# Substitutions in a minibinder against a flavin reductase-like domain-containing protein

Target, a flavin reductase-like domain-containing protein: MRKNFGAKPFTYPQPVFIIAAYDENGTPNAMNAAWGGISEMHEISICISEGHKTTANILKRKAFTVSMAEVGQVVACDYVGIVSGNKVSDKFARAGFHATRSEFVDAPLIDELSVVLECKLKDYNPETCILRGEIINVSVDERVLDENGKVDVSKVSPVIFDPFNNDYLEVGKKVGNAFSDGKRLK

Starting design, a 64-residue minibinder: QESDLYKDLKKEYMKAPGATEEDFRKAFKEVLEELGLSEEEGEVEGNTYEPLMRKELRRKRRER

Co-folded model of the target and the binder:
Amino acid sequence: MRKNFGAKPFTYPQPVFIIAAYDENGTPNAMNAAWGGISEMHEISICISEGHKTTANILKRKAFTVSMAEVGQVVACDYVGIVSGNKVSDKFARAGFHATRSEFVDAPLIDELSVVLECKLKDYNPETCILRGEIINVSVDERVLDENGKVDVSKVSPVIFDPFNNDYLEVGKKVGNAFSDGKRLK
Amino acid sequence: QESDLYKDLKKEYMKAPGATEEDFRKAFKEVLEELGLSEEEGEVEGNTYEPLMRKELRRKRRER
Repeated sequence: MRKNFGAKPFTYPQPVFIIAAYDENGTPNAMNAAWGGISEMHEISICISEGHKTTANILKRKAFTVSMAEVGQVVACDYVGIVSGNKVSDKFARAGFHATRSEFVDAPLIDELSVVLECKLKDYNPETCILRGEIINVSVDERVLDENGKVDVSKVSPVIFDPFNNDYLEVGKKVGNAFSDGKRLK
Repeated sequence: QESDLYKDLKKEYMKAPGATEEDFRKAFKEVLEELGLSEEEGEVEGNTYEPLMRKELRRKRRER
């Protein structure tokens, strides 16, 4: 038997993206977002409101980074989401984040987060609230690589947002091999 | 006391001719119910749902 919840934006898993950009003075700022993903080979699309300081910074700088929230940084990643950069000008530092300038785009890397997309602005539509970024580079901190240079998701410890309960969850164990396991039914 | 997010959403909603604060209050509470948010959660300025709430309030205003 099924329970009907109505029309809701409730999907699993939801990412927790941490979006960062410099302001006009070179001060980094960040926010979080869940409503986005890959929309083309080198494009990320994310729903963000026009009124956020991060959105204004992106529109001026034409560049931003998208990092993956991590279990070990869950407090900082939530803090930058619930506090306005328009009200707390140093919220990036108050979250405990440190910035390194990207070598590829005019935007800050968040040192505490290990996987980052370095993006240039393609466009922003304030009616749909869709930010589109061209992915110029993906960088990964070596601390989350295994001995073969592959990303080890257990070392990244990414956070998932649960929209049914408004909880942050961790990623579970590997359960199969994409493009392969389905061959059992052929 | 009204949060800054609530004030901002109300300001945008009220731009339409004939919109009333009572209509906004009802629409806002409906959006919170649809998302399973308490008033406290829905008024967090940077909450994850904020851009969806903003767009849904625009839709409810048009349907009025």

The target site offers nonpolar surface at Pro9, Trp35 and Phe161, backbone hydrogen-bonding groups from Val80 to Ser84, and polar side chains at Ser49, His52 and Asn166. All structures and outcomes here are model predictions, with no experiment behind them. Each variant is compared with the baseline, the best design so far, initially a starting design that cannot be placed reliably on the target.

## Glutamate 33 to alanine, arginine 58 to glutamine

Both substitutions remove a charge from a binder helix, at positions with no assignable contacts. In the prediction, the mutant looks like a wash. Its placement remains uncertain, and the baseline stands.

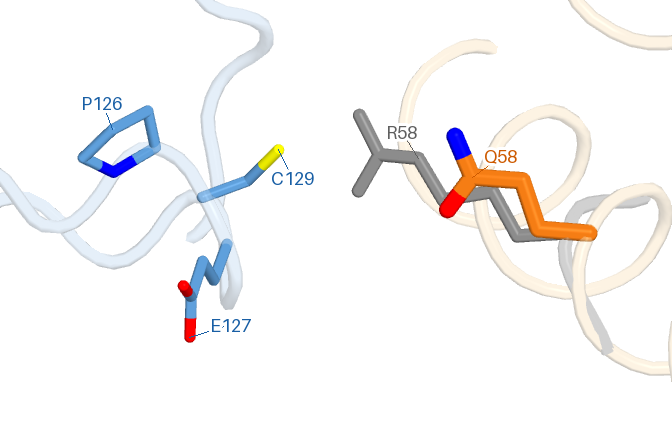
Arginine 58 to glutamine, with the old side chain gray, the new one orange, and target Pro126, Glu127 and Cys129 blue. Each close-up shows one of several predicted models, with close polar atoms joined by dashes; the discussion ignores those that don't recur across predictions.

## Proline 17 to serine, glycine 46 to serine

Serine replaces a rigid and a flexible loop residue in the binder, neither with known partners. The variant behaves as a compromised binder in the model and is dropped. Altered loop geometry may be responsible, but no dependable contacts implicate either position.

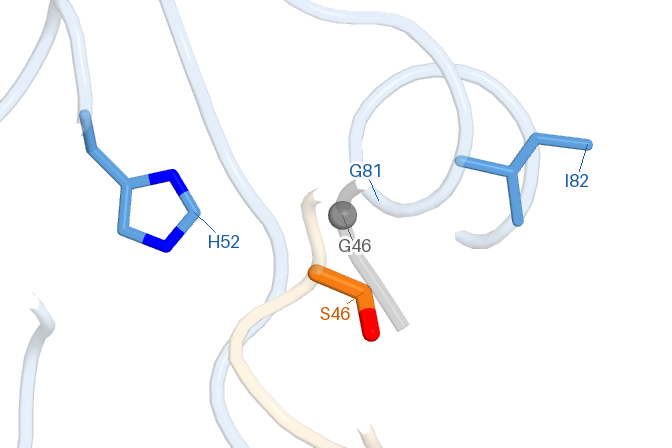
Glycine 46 to serine, with target His52, Gly81 and Ile82.

## Proline 51 to serine

Binder Pro51, early in helix 4 and without defined contacts, becomes serine. The binder is predicted to hold the target more loosely than the baseline does. Its position is still unresolved; proline, which stays, may help organize the start of the helix.

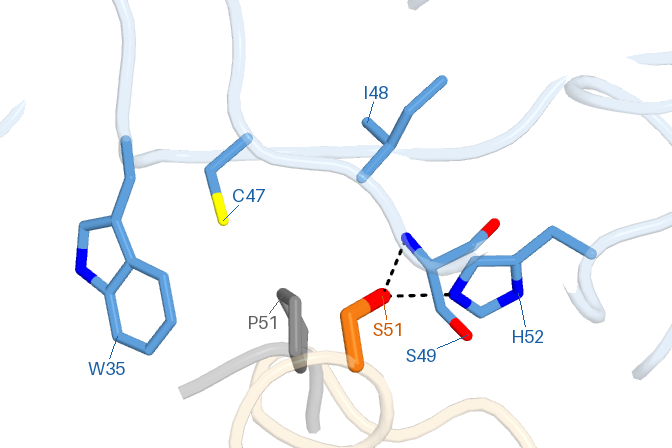
Proline 51 to serine, with target Trp35, Cys47, Ile48 and Ser49.

## Aspartate 4 to asparagine, tyrosine 49 to glutamate

This variant neutralizes an acid in binder helix 1 and trades an aromatic ring for an acid in helix 4. Neither original residue has established contacts. Predicted affinity goes down, and both substitutions are discarded. Without a reliable complex, the cause remains open.

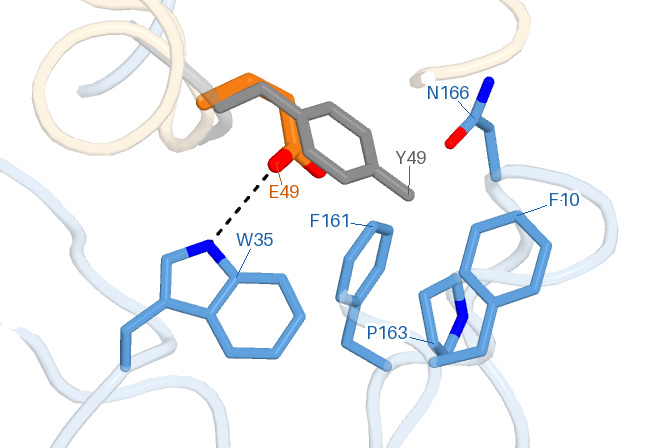
Tyrosine 49 to glutamate, with target Trp35, Phe161 and Asn166.

## Asparagine 47 to glutamine

Binder Asn47, a loop residue with undetermined partners, gains a methylene group while keeping its amide. The modelled mutant looks no different from the baseline and is not kept. Extra reach here does not by itself settle the binder on the target.

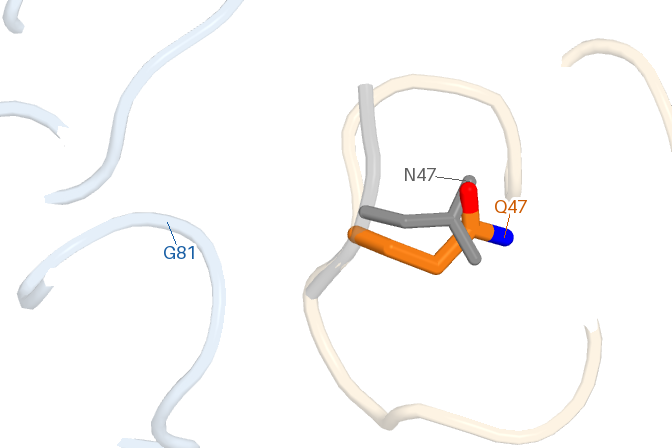
Asparagine 47 to glutamine, with target Gly81.

## Glutamate 34 to tyrosine

An aromatic ring replaces binder Glu34 in helix 2, where no contacts can be assigned. In the model, the variant behaves as a binder equivalent to the baseline. It still has no clear binding mode, and glutamate remains.

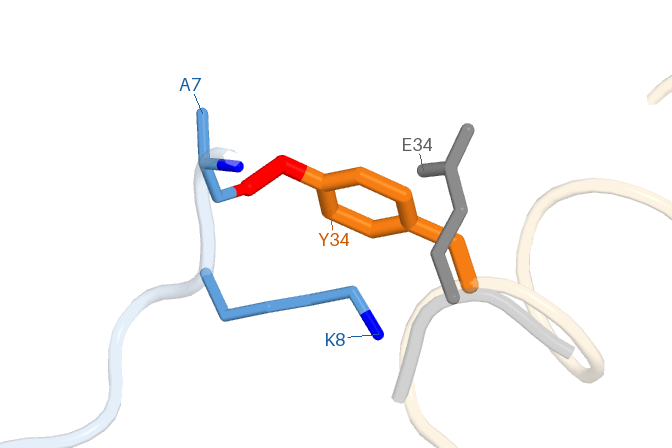
Glutamate 34 to tyrosine, with target Ala7 and Lys8.

## Glutamate 45 to aspartate, asparagine 47 to glutamine, threonine 48 to isoleucine

In a binder loop without defined contacts, an acid shortens, an amide lengthens and a hydroxyl gives way to hydrocarbon. The binder is predicted to hold on more tightly, and this variant becomes the baseline.

An interface now resolves. Binder Ile48 rests against target Ala33, Ala34, Trp35 and Phe161, and its backbone hydrogen-bonds to Trp35. Binder Gln47 pairs backbone to backbone with target Gly81, while Asp45 only grazes target residues 81 to 83. Isoleucine plausibly suits this nonpolar patch better than threonine, but no variant isolates it; glutamine alone is insufficient.

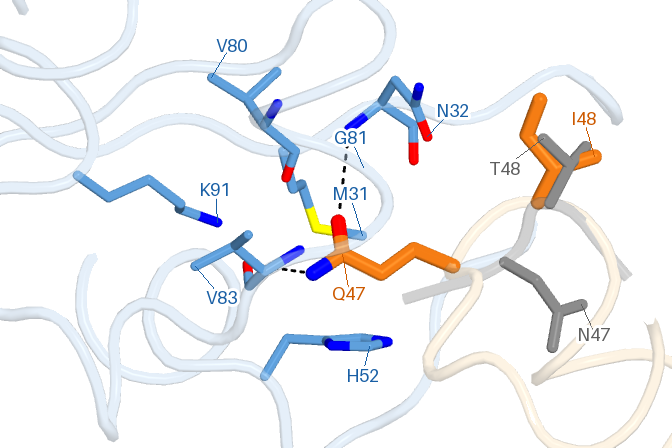
Threonine 48 to isoleucine and asparagine 47 to glutamine, with target Met31, Asn32, His52 and Gly81.

## Lysine 55 to asparagine

Binder Lys55 in helix 4 lies against target Thr128 and Cys129 and hydrogen-bonds to the Thr128 backbone. With asparagine, predicted affinity falls, so lysine stays. The complex becomes uncertain again, perhaps because the short, neutral amide cannot span the gap to this target loop.

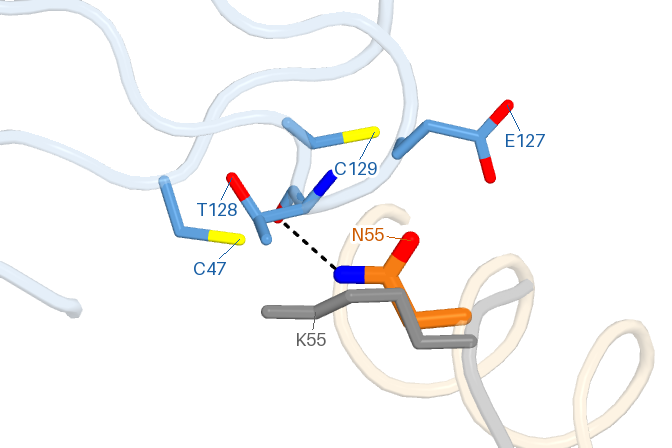
Lysine 55 to asparagine, with target Glu127, Thr128 and Cys129.

## Leucine 52 to tryptophan

Tryptophan replaces binder Leu52, which nestles against target Pro9 and Trp35 from helix 4. In the prediction, the mutant looks like a large step backward and is rejected. The binder can no longer be placed reliably, suggesting that a space suited to leucine cannot accommodate the bulky indole.

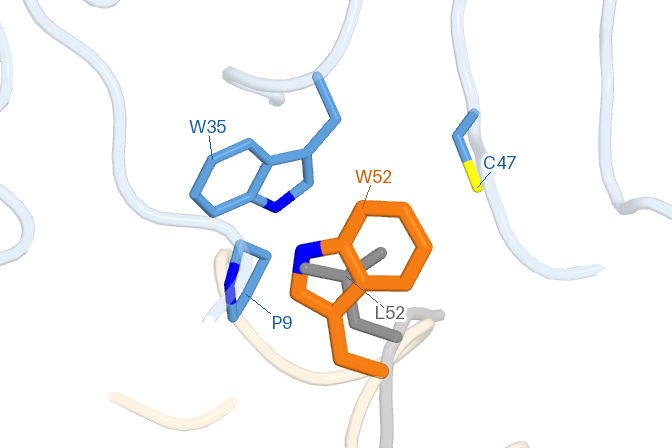
Leucine 52 to tryptophan, with target Pro9, Trp35 and Cys47.

## Glutamate 50 to aspartate

Binder Glu50 in helix 4, which hydrogen-bonds to target Ser49 and His52, shortens to aspartate. The variant behaves as an improved binder in the model and becomes the baseline. Asp50 keeps those bonds and also packs against both partners. Binder Pro51 gains contact with target Cys129, although binder Val44 loses target Ile82. The shorter acid probably lets the helix sit closer.

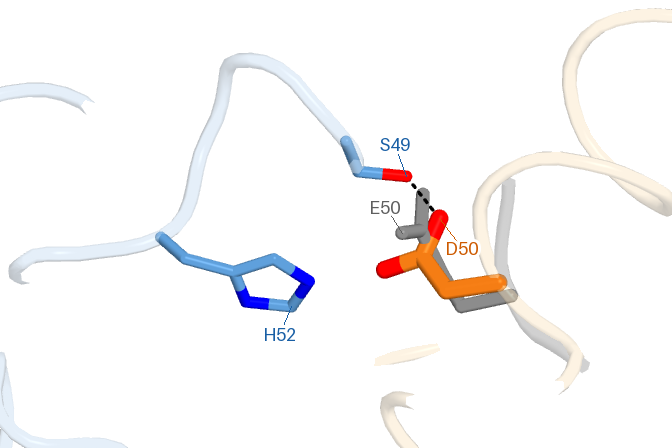
Glutamate 50 to aspartate, with target Ser49 and His52.

## Glycine 46 to asparagine

Gly46 in the binder loop only brushes target Gly81. With asparagine there, the binder is expected to grip the target more tightly, and the substitution is carried forward.

Asn46 itself makes just as little contact, but its neighbours gain: Val44 returns to target Ile82, Asp45 meets target Ser84, and Gln47 hydrogen-bonds to the backbone of target Val80. Asparagine may favor a loop shape that presents these residues well. Simply removing glycine may not suffice, since the earlier variant with serine here, also altered at position 17, fares worse.

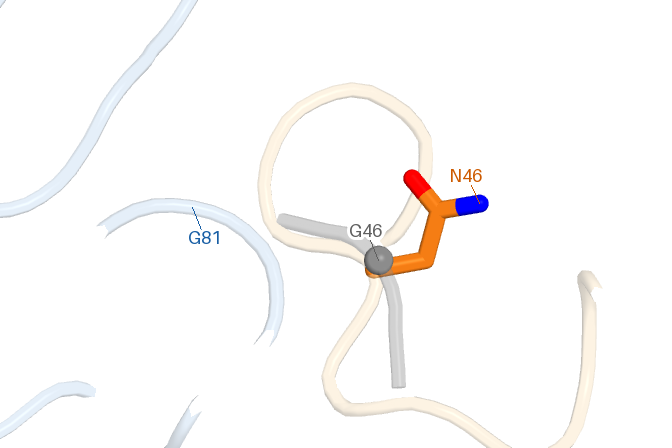
Glycine 46 to asparagine, with target Gly81.

## Glutamate 12 to aspartate, glycine 42 to alanine

Binder Glu12 in helix 1 shortens, and Gly42 in helix 3 gains a methyl group; neither original residue consistently touches the target. Predicted affinity goes up, and both substitutions enter the baseline.

Ala42 has no persistent partner, and Asp12 lies near target Glu50, a pairing of like charges that does not explain the gain. Binder Glu41 now packs against and hydrogen-bonds to target Asn166, while binder Tyr49 loses its packing there. Alanine may steady helix 3, though the two substitutions' effects cannot be separated.

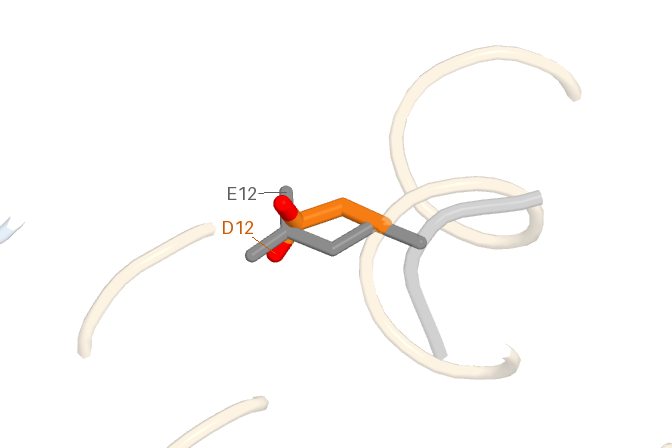
Glutamate 12 to aspartate, with no target residue near enough to draw.

## Aspartate 4 to glutamate

Binder Asp4, which lies against target Lys87 and forms a salt bridge with it, lengthens to glutamate. The computed result looks like a draw, and aspartate stays. Glu4 preserves both interactions, presumably because the flexible lysine accommodates either acid.

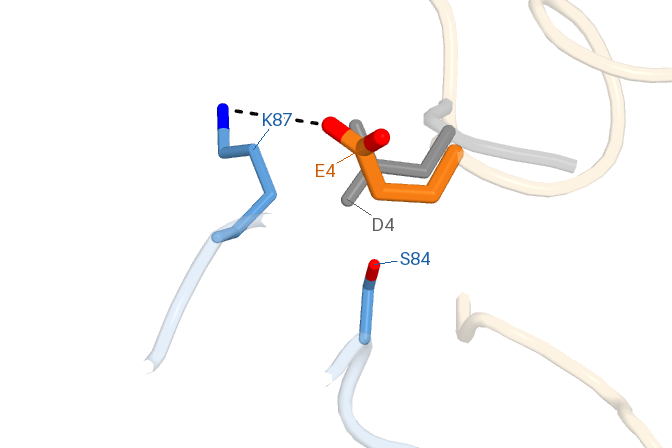
Aspartate 4 to glutamate, with target Ser84 and Lys87.

## Tyrosine 49 to asparagine, glutamate 63 to arginine

Both substitutions fall in binder helix 4. Tyr49 packs against target Trp35 and Phe161 and hydrogen-bonds to Asn166, whereas Glu63 has no lasting contact. The variant behaves as a weaker binder in the model and is dropped.

Asn49 only skims target Trp35, and Arg63 remains unengaged. A new hydrogen bond from the backbone of binder Gly36 to target Asn166 evidently does not compensate. Lost aromatic packing is the likelier cause and fits the earlier glutamate variant, although neither changes position 49 alone.

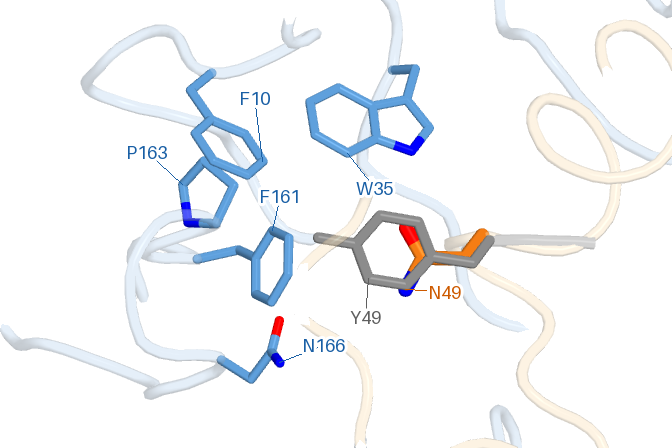
Tyrosine 49 to asparagine, with target Trp35, Phe161 and Asn166.

## Arginine 25 to lysine

Lysine replaces binder Arg25, a helix 2 residue without a regular target partner. The binder is predicted to hold on about as tightly as the baseline, which stands. Lys25 keeps the charge and likewise stays out of the interface, probably explaining the indifference.

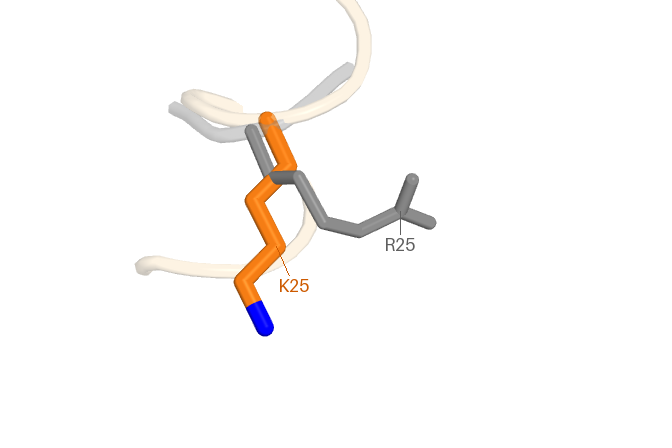
Arginine 25 to lysine, with no target residue near enough to draw.

## Leucine 35 to phenylalanine

Binder Leu35 in helix 2 leans on target Pro9. With phenylalanine, predicted affinity stays about the same, and leucine is retained. The ring meets the same proline and finds no new partner, so either hydrophobic side chain seems adequate.

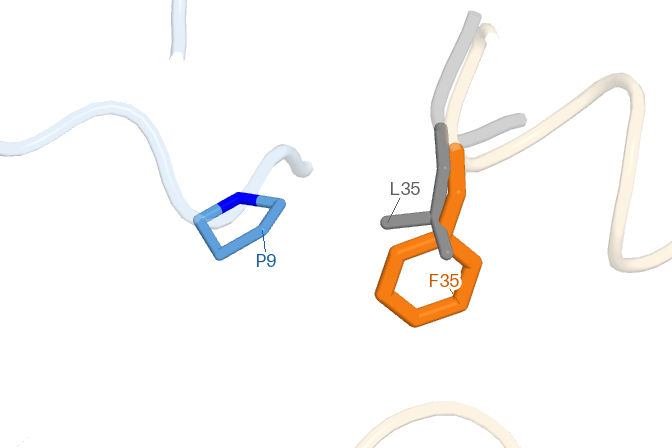
Leucine 35 to phenylalanine, with target Pro9.

## Valine 44 to tyrosine, aspartate 45 to serine

In the binder loop, Val44 touches target Ile82, while Asp45 lies along Ile82, Val83 and Ser84 and shares a backbone hydrogen bond with Ile82. With tyrosine and serine in their places, the mutant looks like a step backward in the prediction and is set aside.

Both new residues still touch Ile82, and the backbone bond survives, but Ser45 loses Val83 and Ser84. Binder Glu41 also releases target Asn166, and Gln47 loses its bond to target Val80. The loop may have shifted in response to either substitution.

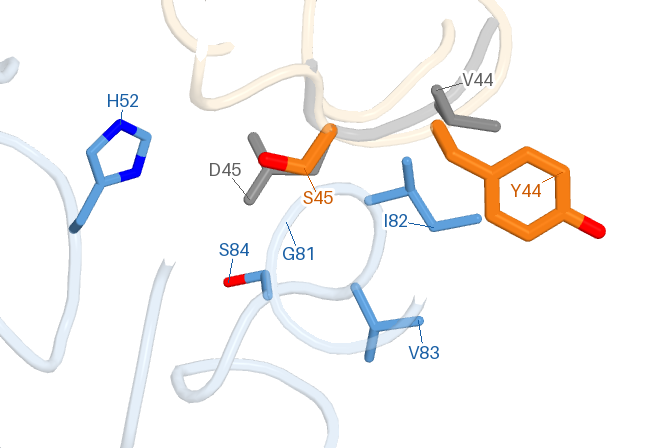
Aspartate 45 to serine and valine 44 to tyrosine, with target Ile82, Val83 and Ser84.

## The final design and what the target favors

The best design carries Asp12, Ala42, Asp45, Asn46, Gln47, Ile48 and Asp50. It has a confidently modelled interface and is predicted to bind far better than the start.

Final design: QESDLYKDLKKDYMKAPGATEEDFRKAFKEVLEELGLSEEEAEVDNQIYDPLMRKELRRKRRER

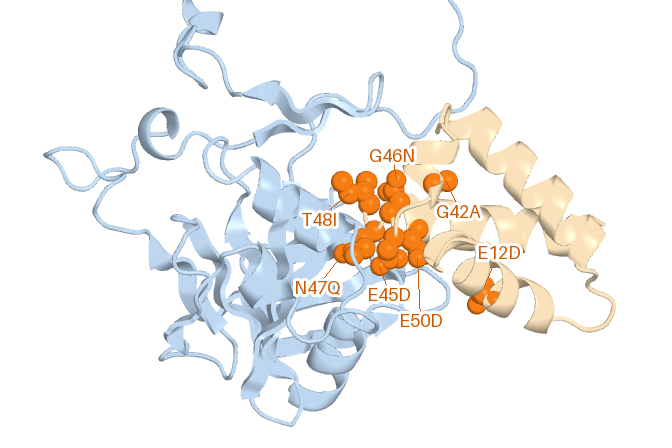
The final complex, with the target pale blue, the binder pale orange, and side chains that differ from the start as orange spheres.

The predictions favor a hydrophobic centre around target Trp35, supplied by binder Ile48, aromatic Tyr49 and medium-sized Leu52. Beside it, they favor a loop of Val44, Asp45, Asn46 and Gln47 that follows target residues 80 to 84 and hydrogen-bonds to their backbone. Residues with little direct contact, such as Asn46, can still matter, apparently by positioning their neighbours.

Along binder helix 4, the preferred residues are a short acid at 50 for target Ser49 and His52, proline at 51 against target residues 47 to 49 and Cys129, and a long lysine at 55 reaching the backbone of target Thr128. The periphery is more tolerant, accepting either acid at binder position 4 and leucine or phenylalanine at 35.

The predictions argue most strongly against tryptophan at binder position 52, and also against serine at 51 and asparagine at 55. With less certainty, because the substitutions come in pairs, they disfavor removing the ring at 49 or remodelling positions 44 and 45.